Changing a minibinder against molybdopterin synthase

The target is the catalytic subunit of bacterial molybdopterin synthase.

Target sequence: MRPYHQNETGDVYQIVQDAIQLDKLARQVSQPEDGAIVTFAGIVRNNTQGRRTLYLEYEGYETMALRKMSEIGATIKQKWAVNQVGIVHRLGRLEIGETSVGIVITSAHRRIAFEACHFAIDTLKKIVPIWKKEFFEDGEVWIEGDFTQLPTS

Starting binder sequence: SENTFRLDPNIDLAPEAIAVLPDGETLTLDPKAPKLKDGETGSQQLIDKDGKEWAAKVKRVGDNLQVLFVQKVS

Modelled complex:
């Protein structure tokens, strides 16, 4: 059973091992007063700086990651008059094209939802302790936090 | 991320999980953190000199923790 948080306002923060169902998340957090839904999907690309990627593997400090994701949502609610926030991150092995992170922001109007969503993913990559291993076709493995010259995106 | 560092694995195996960053700053283990079993790898919270939170990937080696890398989370 993966940790799951839903606060009093219906915001959702999850860490999952199964495929992310972003449309389901958007429906779960949407409210009748919403006029906009903005979503972000982080998906696994087949290359990083010219190297062919076979697959990714994510691991993380799950309890802290959930807390930090909820802090991002709380900060969003303080800065923008958005309605609901949903953030889900997948752990384990992900193939090319699979979604690693899903974010949903709902609001009456589109501008603040876009702004909040951009903040959410940028902040998530800075403070949420989920770590990527990237496995390349040429046999090389990159681990987030490694001081080598491989990319960190 | 820009807040993540991989530490030299030969720097300071210590009972209380002290990590030394490249600039010389020391991170310390929360004294209430659960103890890992010998040989176990896990995640632990560390605290910097300003009381800010860090996440660490660690491995228990006998009475010591080997810090593999750290990430600032605050």
């Amino acid at each position: 059973m993966r940790p799951y948080h839903q606060n009093e306002t219906g915001d959702v923060y999850q860490i999952v091992q199964d495929a992310i169902q972003l449309d389901k998340l958007a429906r779960q957090v949407s409210q009748p007063e919403d006029g906009a839904i903005v979503t972000f999907a982080g998906i696994v690309r087949n290359n990083t700086q010219g190297r062919r990627t076979l697959y990714l593997e994510y691991e993380g400090y799950e309890t802290m990651a959930l807390r930090k994701m909820s802090e991002i949502g709380a900060t969003i609610k303080q800065k923008w008059a958005v309605n609901q926030v949903g953030i889900v991150h997948r752990l384990g092995r992900l193939e090319i094209g699979e979604t690693s992170v899903g974010i949903v922001i709902t609001s009456a109007h589109r501008r603040i939802a876009f702004e909040a969503c951009h903040f959410a993913i940028d902040t998530l990559k800075k403070i949420v302790p989920i770590w990527k291993k990237e496995f390349f076709e040429d046999g090389e493995v990159w681990i987030e936090g490694d001081f080598t010259q491989l990319p960190t995106s | 991320s820009e807040n993540t560092f991989r530490l030299d694995p030969n720097i300071d195996l210590a009972p209380e999980a002290i990590a030394v960053l490249p600039d010389g700053e020391t991170l310390t283990l929360d004294p209430k953190a659960p103890k890992l079993k010998d040989g176990e790898t896990g995640s632990q919270q560390l605290i910097d000199k300003d009381g800010k939170e860090w996440a660490a990937k660690v491995k228990r080696v006998g009475d010591n923790l080997q810090v593999l890398f750290v990430q600032k989370v605050s």

Every structure and every effect on binding described here is a computer prediction, not a measurement.

Round 1 changes the binder's glutamine 45 to isoleucine, which is expected to hurt. Gln45, on strand 4, rests against target Met64. Isoleucine keeps that contact and adds target Tyr61, but binder Glu53 loses its salt bridge to target Lys68. The extra packing may come at the cost of disturbing its neighbours.

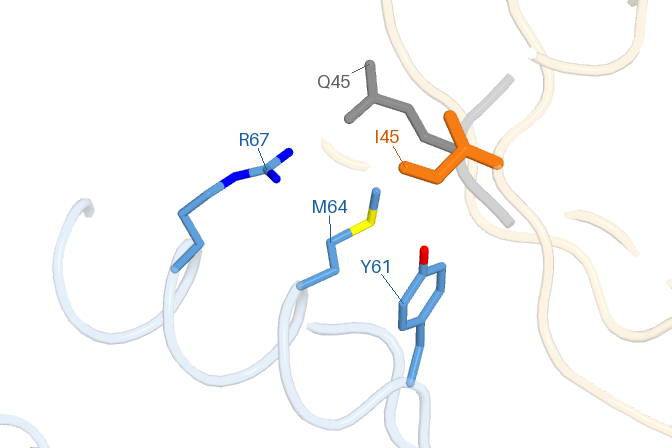
Glutamine 45 (gray) to isoleucine (orange), with target Tyr61, Met64 and Arg67 in blue. Each close-up shows one of several predicted models, with close polar atoms joined by dashes; the discussion ignores those that don't recur across predictions.

Round 2 changes valine 73 to leucine and is expected to make little difference. Either loop residue lies against target Met64, Lys68 and Pro129 and hydrogen-bonds to Lys68 through its backbone, though leucine gives up target Ile127. The patch seems to accept either aliphatic side chain. The starting design remains the incumbent, the best so far.

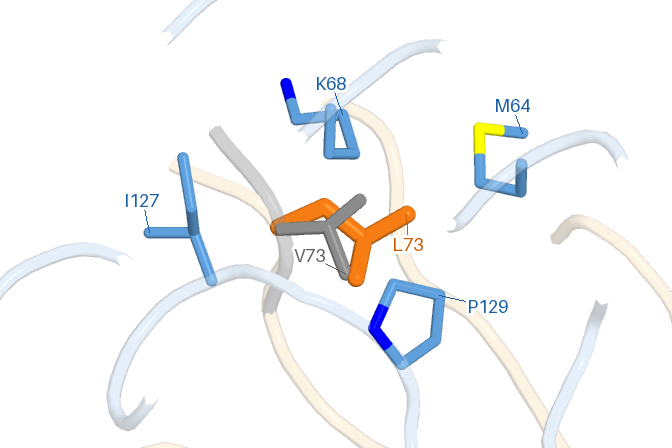
Valine 73 to leucine, with target Met64, Lys68, Ile127 and Pro129.

In round 3, phenylalanine 69 to leucine is expected to help. Both side chains reach from strand 6 to target Trp131. With leucine, binder Arg6 gains a hydrogen bond to the backbone of target Glu144 and replaces binder Thr4 against target Gly145. The smaller residue may let the surfaces settle together better. Leu69 is carried forward.

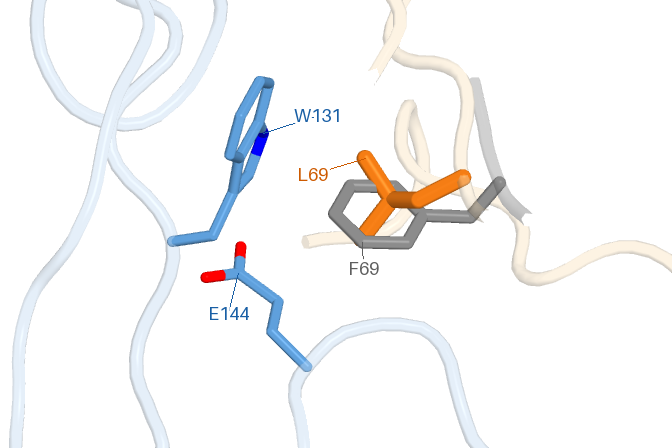
Phenylalanine 69 to leucine, with target Trp131 and Glu144.

Round 4 pairs glutamate 53 to isoleucine with alanine 56 to valine, and the expected effect is neutral. On strand 5, Glu53 forms salt bridges with target Arg67 and Lys68, whereas isoleucine only grazes target Met64. Position 56 loses a faint contact with target Trp131. The bridges appear dispensable in this combination, and the incumbent stays.

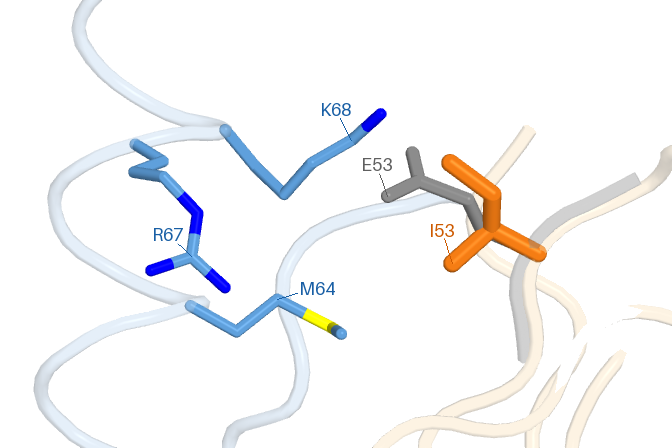
Glutamate 53 to isoleucine, with target Met64, Arg67 and Lys68.

Valine 20 to lysine, in round 5, is expected to help. This strand 2 position goes from no lasting contact to brushing target Leu150, and the binder shifts. Its Ser1, Asn3 and Pro22 now meet target Ser153, Leu150 and Thr148, respectively, while its Arg6 leaves target residues 143 to 145. The benefit probably comes indirectly, through the target's C-terminal tail. Lys20 joins the incumbent.

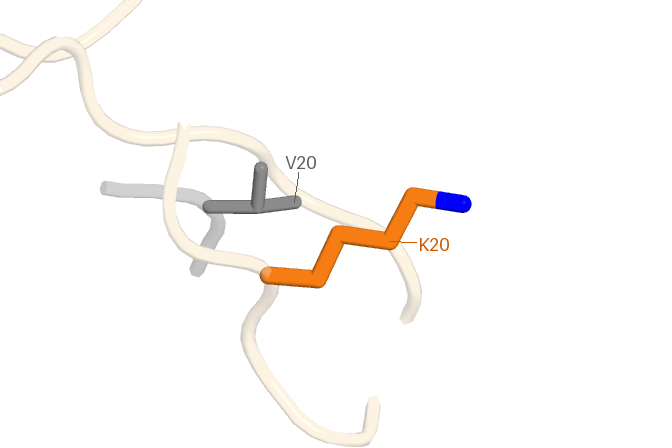
Valine 20 to lysine, with no target residue near enough to draw.

Round 6 combines lysine 20 to tyrosine with leucine 69 to valine and is expected to hurt. In the incumbent, Leu69 touches target Trp131 and Phe147, but the shorter valine reaches only Trp131. Tyr20 loses the light touch on target Leu150. Either change could be responsible.

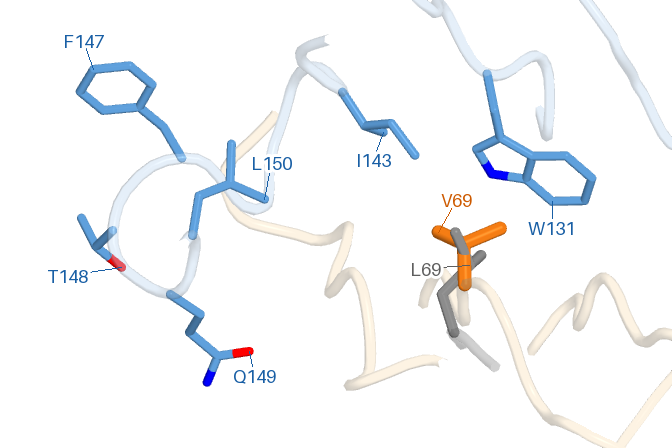
Leucine 69 to valine, with target residues including Trp131, Phe147 and Leu150.

Round 7 brings isoleucine 11 to glycine and glutamine 44 to threonine, together expected to help. Loop position 11 has no stable target contact before or after, and position 44 on strand 4 still only skims target Tyr61. The contacts do not explain the gain. Both changes enter the incumbent.

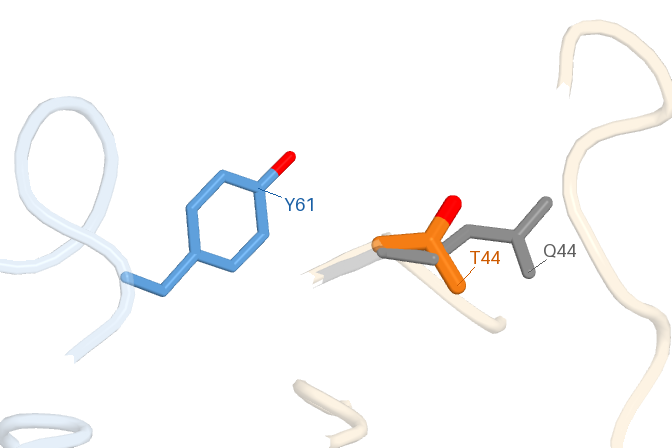
Glutamine 44 to threonine, with target Tyr61.

In round 8, glutamate 53 to tryptophan is expected to hurt. The salt bridges to target Arg67 and Lys68 vanish, and the ring finds no lasting partner. Binder Gln45 also leaves target Met64, and binder Val73 leaves target Ile127, suggesting that the bulk disrupts nearby packing.

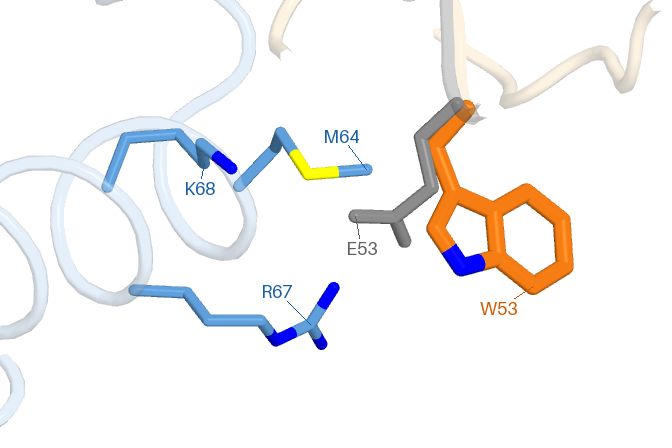
Glutamate 53 to tryptophan, with target Met64, Arg67 and Lys68.

Round 9 changes threonine 41 to serine and valine 73 to glutamate, and is expected to hurt badly. The binder can no longer be placed reliably on the target. Thr41, on strand 4, only brushes target Glu59, while Val73 occupies a largely hydrophobic patch. A charge there is the likelier cause, although it is not tested alone.

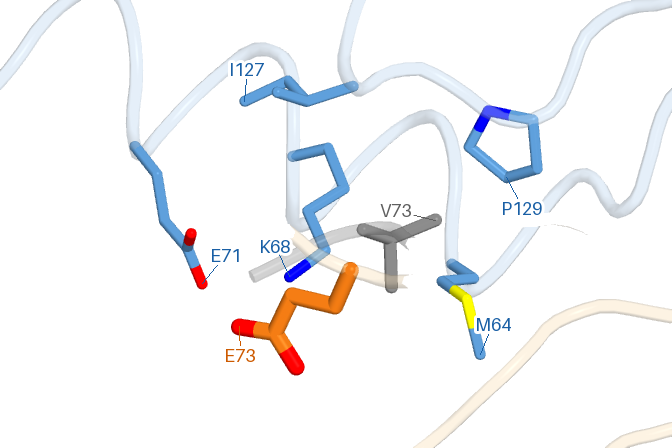
Valine 73 to glutamate, with target Met64, Lys68, Glu71, Ile127 and Pro129.

Lysine 57 to tryptophan, in round 10, is expected to hurt greatly. Lys57, on strand 5, forms a salt bridge with target Glu59 and lies against target Trp131. Tryptophan hydrogen-bonds to Glu59, keeps Trp131 and adds target Lys133 and Ile143. Despite the wider contact, the ring may be too large to fit comfortably.

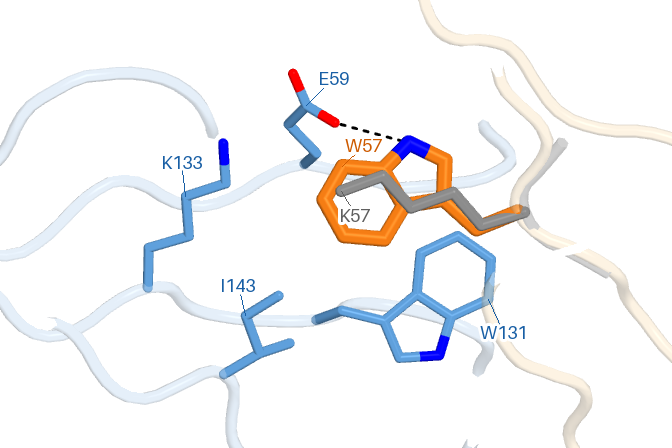
Lysine 57 to tryptophan, with target Glu59, Trp131, Lys133 and Ile143.

Round 11 joins glutamate 2 to phenylalanine with glutamine 66 to glycine, a pair expected to hurt severely. Loop position 2 and strand 6 position 66 lose only faint contacts, with target Pro151 and Thr152, and binder Gln45 gains a hydrogen bond to target Arg67. This hardly explains the outcome, though glycine may loosen the strand.

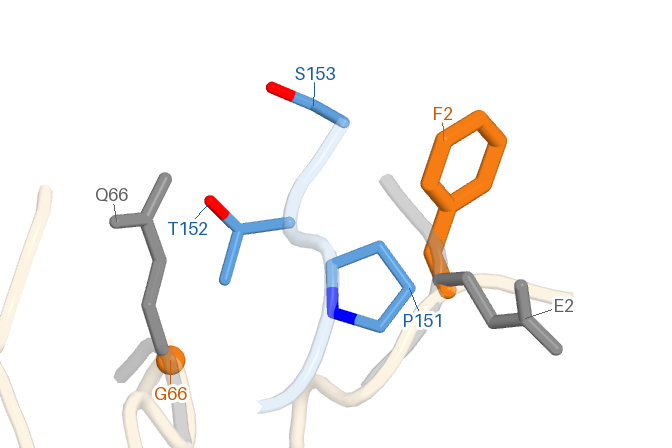
Glutamate 2 to phenylalanine and glutamine 66 to glycine, with target Pro151, Thr152 and Ser153.

In round 12, serine 43 to leucine with lysine 72 to histidine is expected to hurt a great deal. Ser43, on strand 4, sits against target Tyr61. Leucine also reaches target Trp131, which binder Lys57 stops touching, so crowding is plausible. Position 72 still grazes target Lys126 and Ile127, but its share of the effect is unknown.

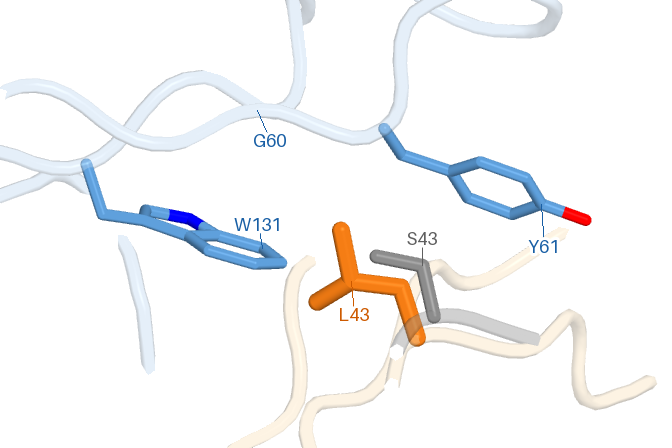
Serine 43 to leucine, with target Gly60, Tyr61 and Trp131.

Round 13 changes lysine 20 to phenylalanine and valine 73 to glutamate, and is expected to hurt heavily. No dependable bound arrangement emerges. Glu73 is common to this round and round 9, strengthening the inference that the patch around target Met64, Ile127 and Pro129 disfavors a carboxylate.

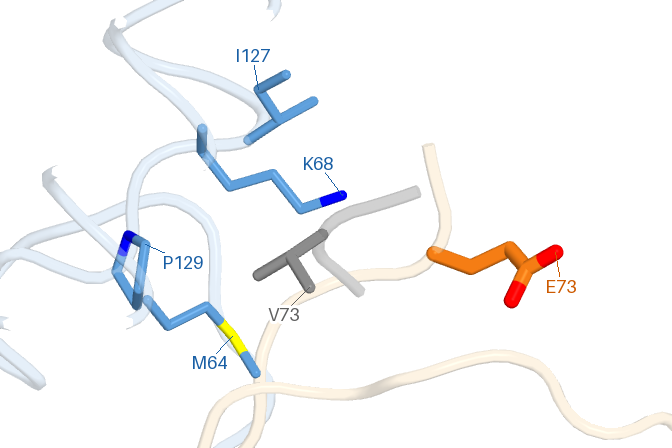
Valine 73 to glutamate, overlaid on the incumbent's pose, with target Met64, Lys68, Ile127 and Pro129.

Glutamate 53 to phenylalanine, in round 14, is expected to hurt. Like tryptophan, it gives up the salt bridges to target Arg67 and Lys68 and gains no stable contact. Since isoleucine is tolerated in round 4, alongside another change, aromatic bulk may matter as well as lost charge.

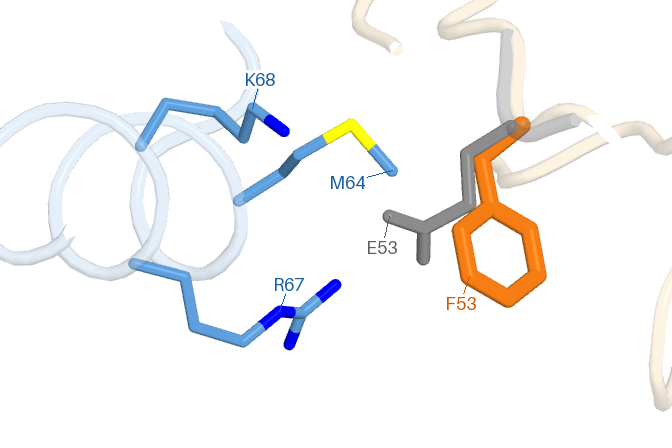
Glutamate 53 to phenylalanine, with target Met64, Arg67 and Lys68.

Round 15 changes glutamine 71 to asparagine, which is expected to hurt. From strand 6, Gln71 hydrogen-bonds to target Trp131 and to the backbone of target Lys126 and Val128. Asparagine keeps the Trp131 bond but turns to the backbone of target Asp146, apparently too short for the original network. Binder Glu53 also loses its bridge to target Lys68.

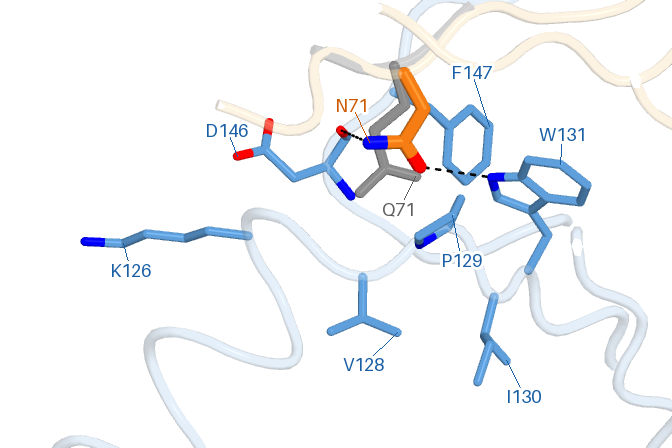
Glutamine 71 to asparagine, with target residues including Lys126, Val128, Trp131 and Asp146.

In round 16, lysine 57 to asparagine is expected to leave binding about the same. A hydrogen bond replaces the salt bridge to target Glu59, contact with target Trp131 persists, and binder Thr41 also bonds to Glu59. A modest polar residue seems sufficient here. The incumbent keeps lysine.

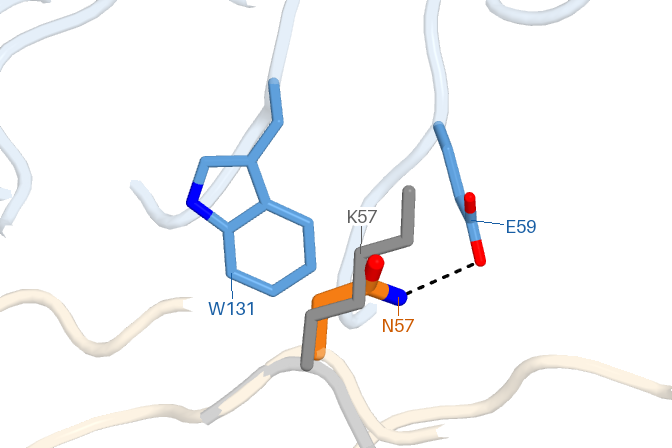
Lysine 57 to asparagine, with target Glu59 and Trp131.

Valine 70 to glutamine, in round 17, is expected to hurt. This strand 6 position keeps its backbone pairing with target Thr148, while the glutamine and binder Pro22 gain contact with target Leu150. The contacts offer no clear explanation, but valine's preference for strands may count.

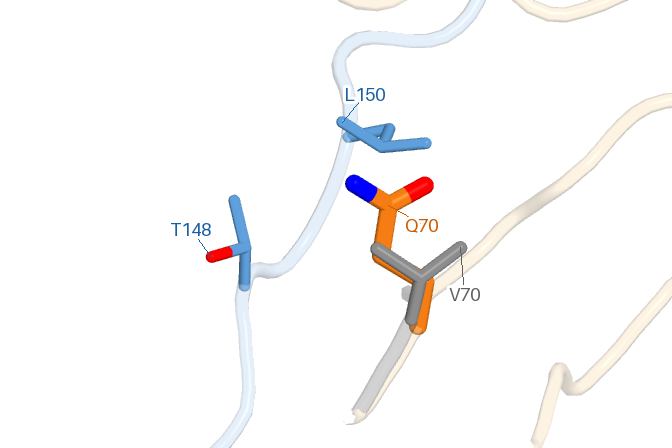
Valine 70 to glutamine, with target Thr148 and Leu150.

Round 18 changes glutamine 71 to isoleucine and is expected to hurt. Isoleucine still lies against target Asp146 and Phe147 and adds Pro129, but its side chain cannot hydrogen-bond to target Lys126, Val128 or Trp131. With round 15, this suggests that both the amide and its reach matter.

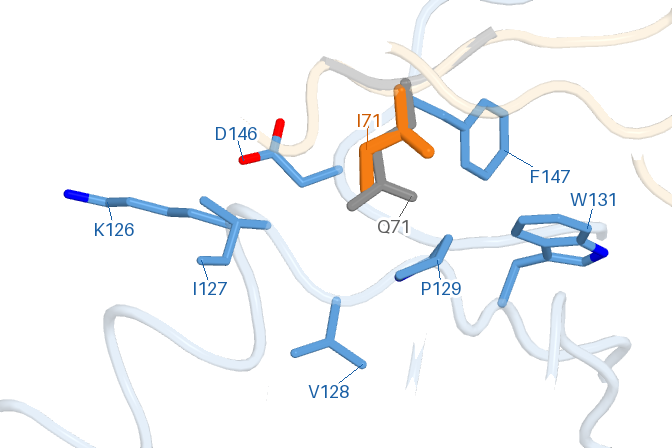
Glutamine 71 to isoleucine, with target residues including Lys126, Val128, Pro129 and Trp131.

In round 19, threonine 44 to methionine with alanine 56 to valine is expected to hurt. Position 44 still only skims target Tyr61, while position 56 trades a faint touch on target Trp131 for packing against target Leu150. The contacts neither explain the loss nor single out either change.

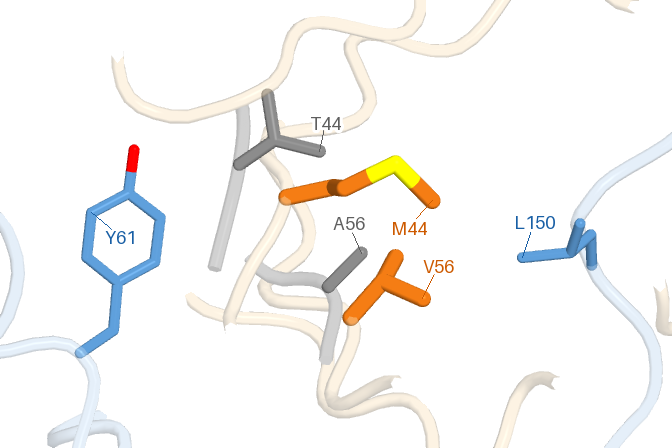
Alanine 56 to valine and threonine 44 to methionine, with target Tyr61 and Leu150.

The best design is the incumbent from round 7, carrying isoleucine 11 to glycine, valine 20 to lysine, glutamine 44 to threonine and phenylalanine 69 to leucine. It is predicted to bind far better than the start, with a confidently modelled interface.

Final binder sequence: SENTFRLDPNGDLAPEAIAKLPDGETLTLDPKAPKLKDGETGSTQLIDKDGKEWAAKVKRVGDNLQVLLVQKVS

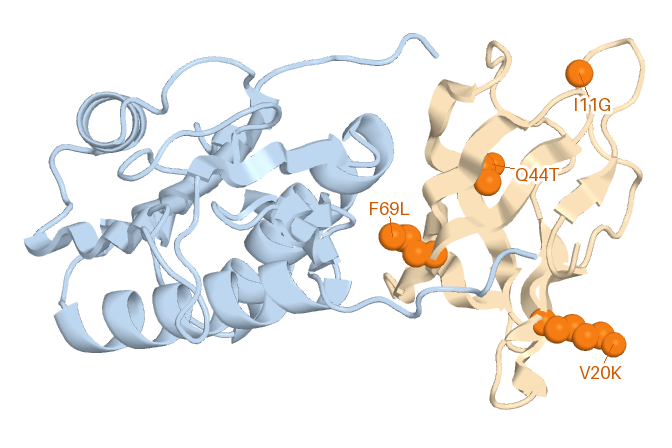
The final complex, with the target pale blue, the binder pale orange and the changed side chains as orange spheres.

The predictions favor a binder whose strand 6 runs along the target's tail, with the backbones of binder Leu68 and Val70 paired to target Leu150 and Thr148. They favor leucine at 69 against target Trp131 and Phe147, valine at 70, and glutamine at 71 to reach the target backbone at Lys126 and Val128. Position 73 suits valine or leucine against target Met64 and Pro129.

Around this core, the predictions favor lysine or asparagine at 57 facing target Glu59, and serine at 43 beside target Tyr61. Glutamate at 53 complements target Arg67 and Lys68, though it may not be essential. Lys20 and the pair Gly11 and Thr44 are expected to help despite little direct contact. The changes to avoid are aromatic residues at 53, tryptophan at 57, glutamine at 70 and a shorter or nonpolar residue at 71. On the evidence of paired changes only, a negative charge at 73, bulk at 43 and glycine at 66 also look unfavorable.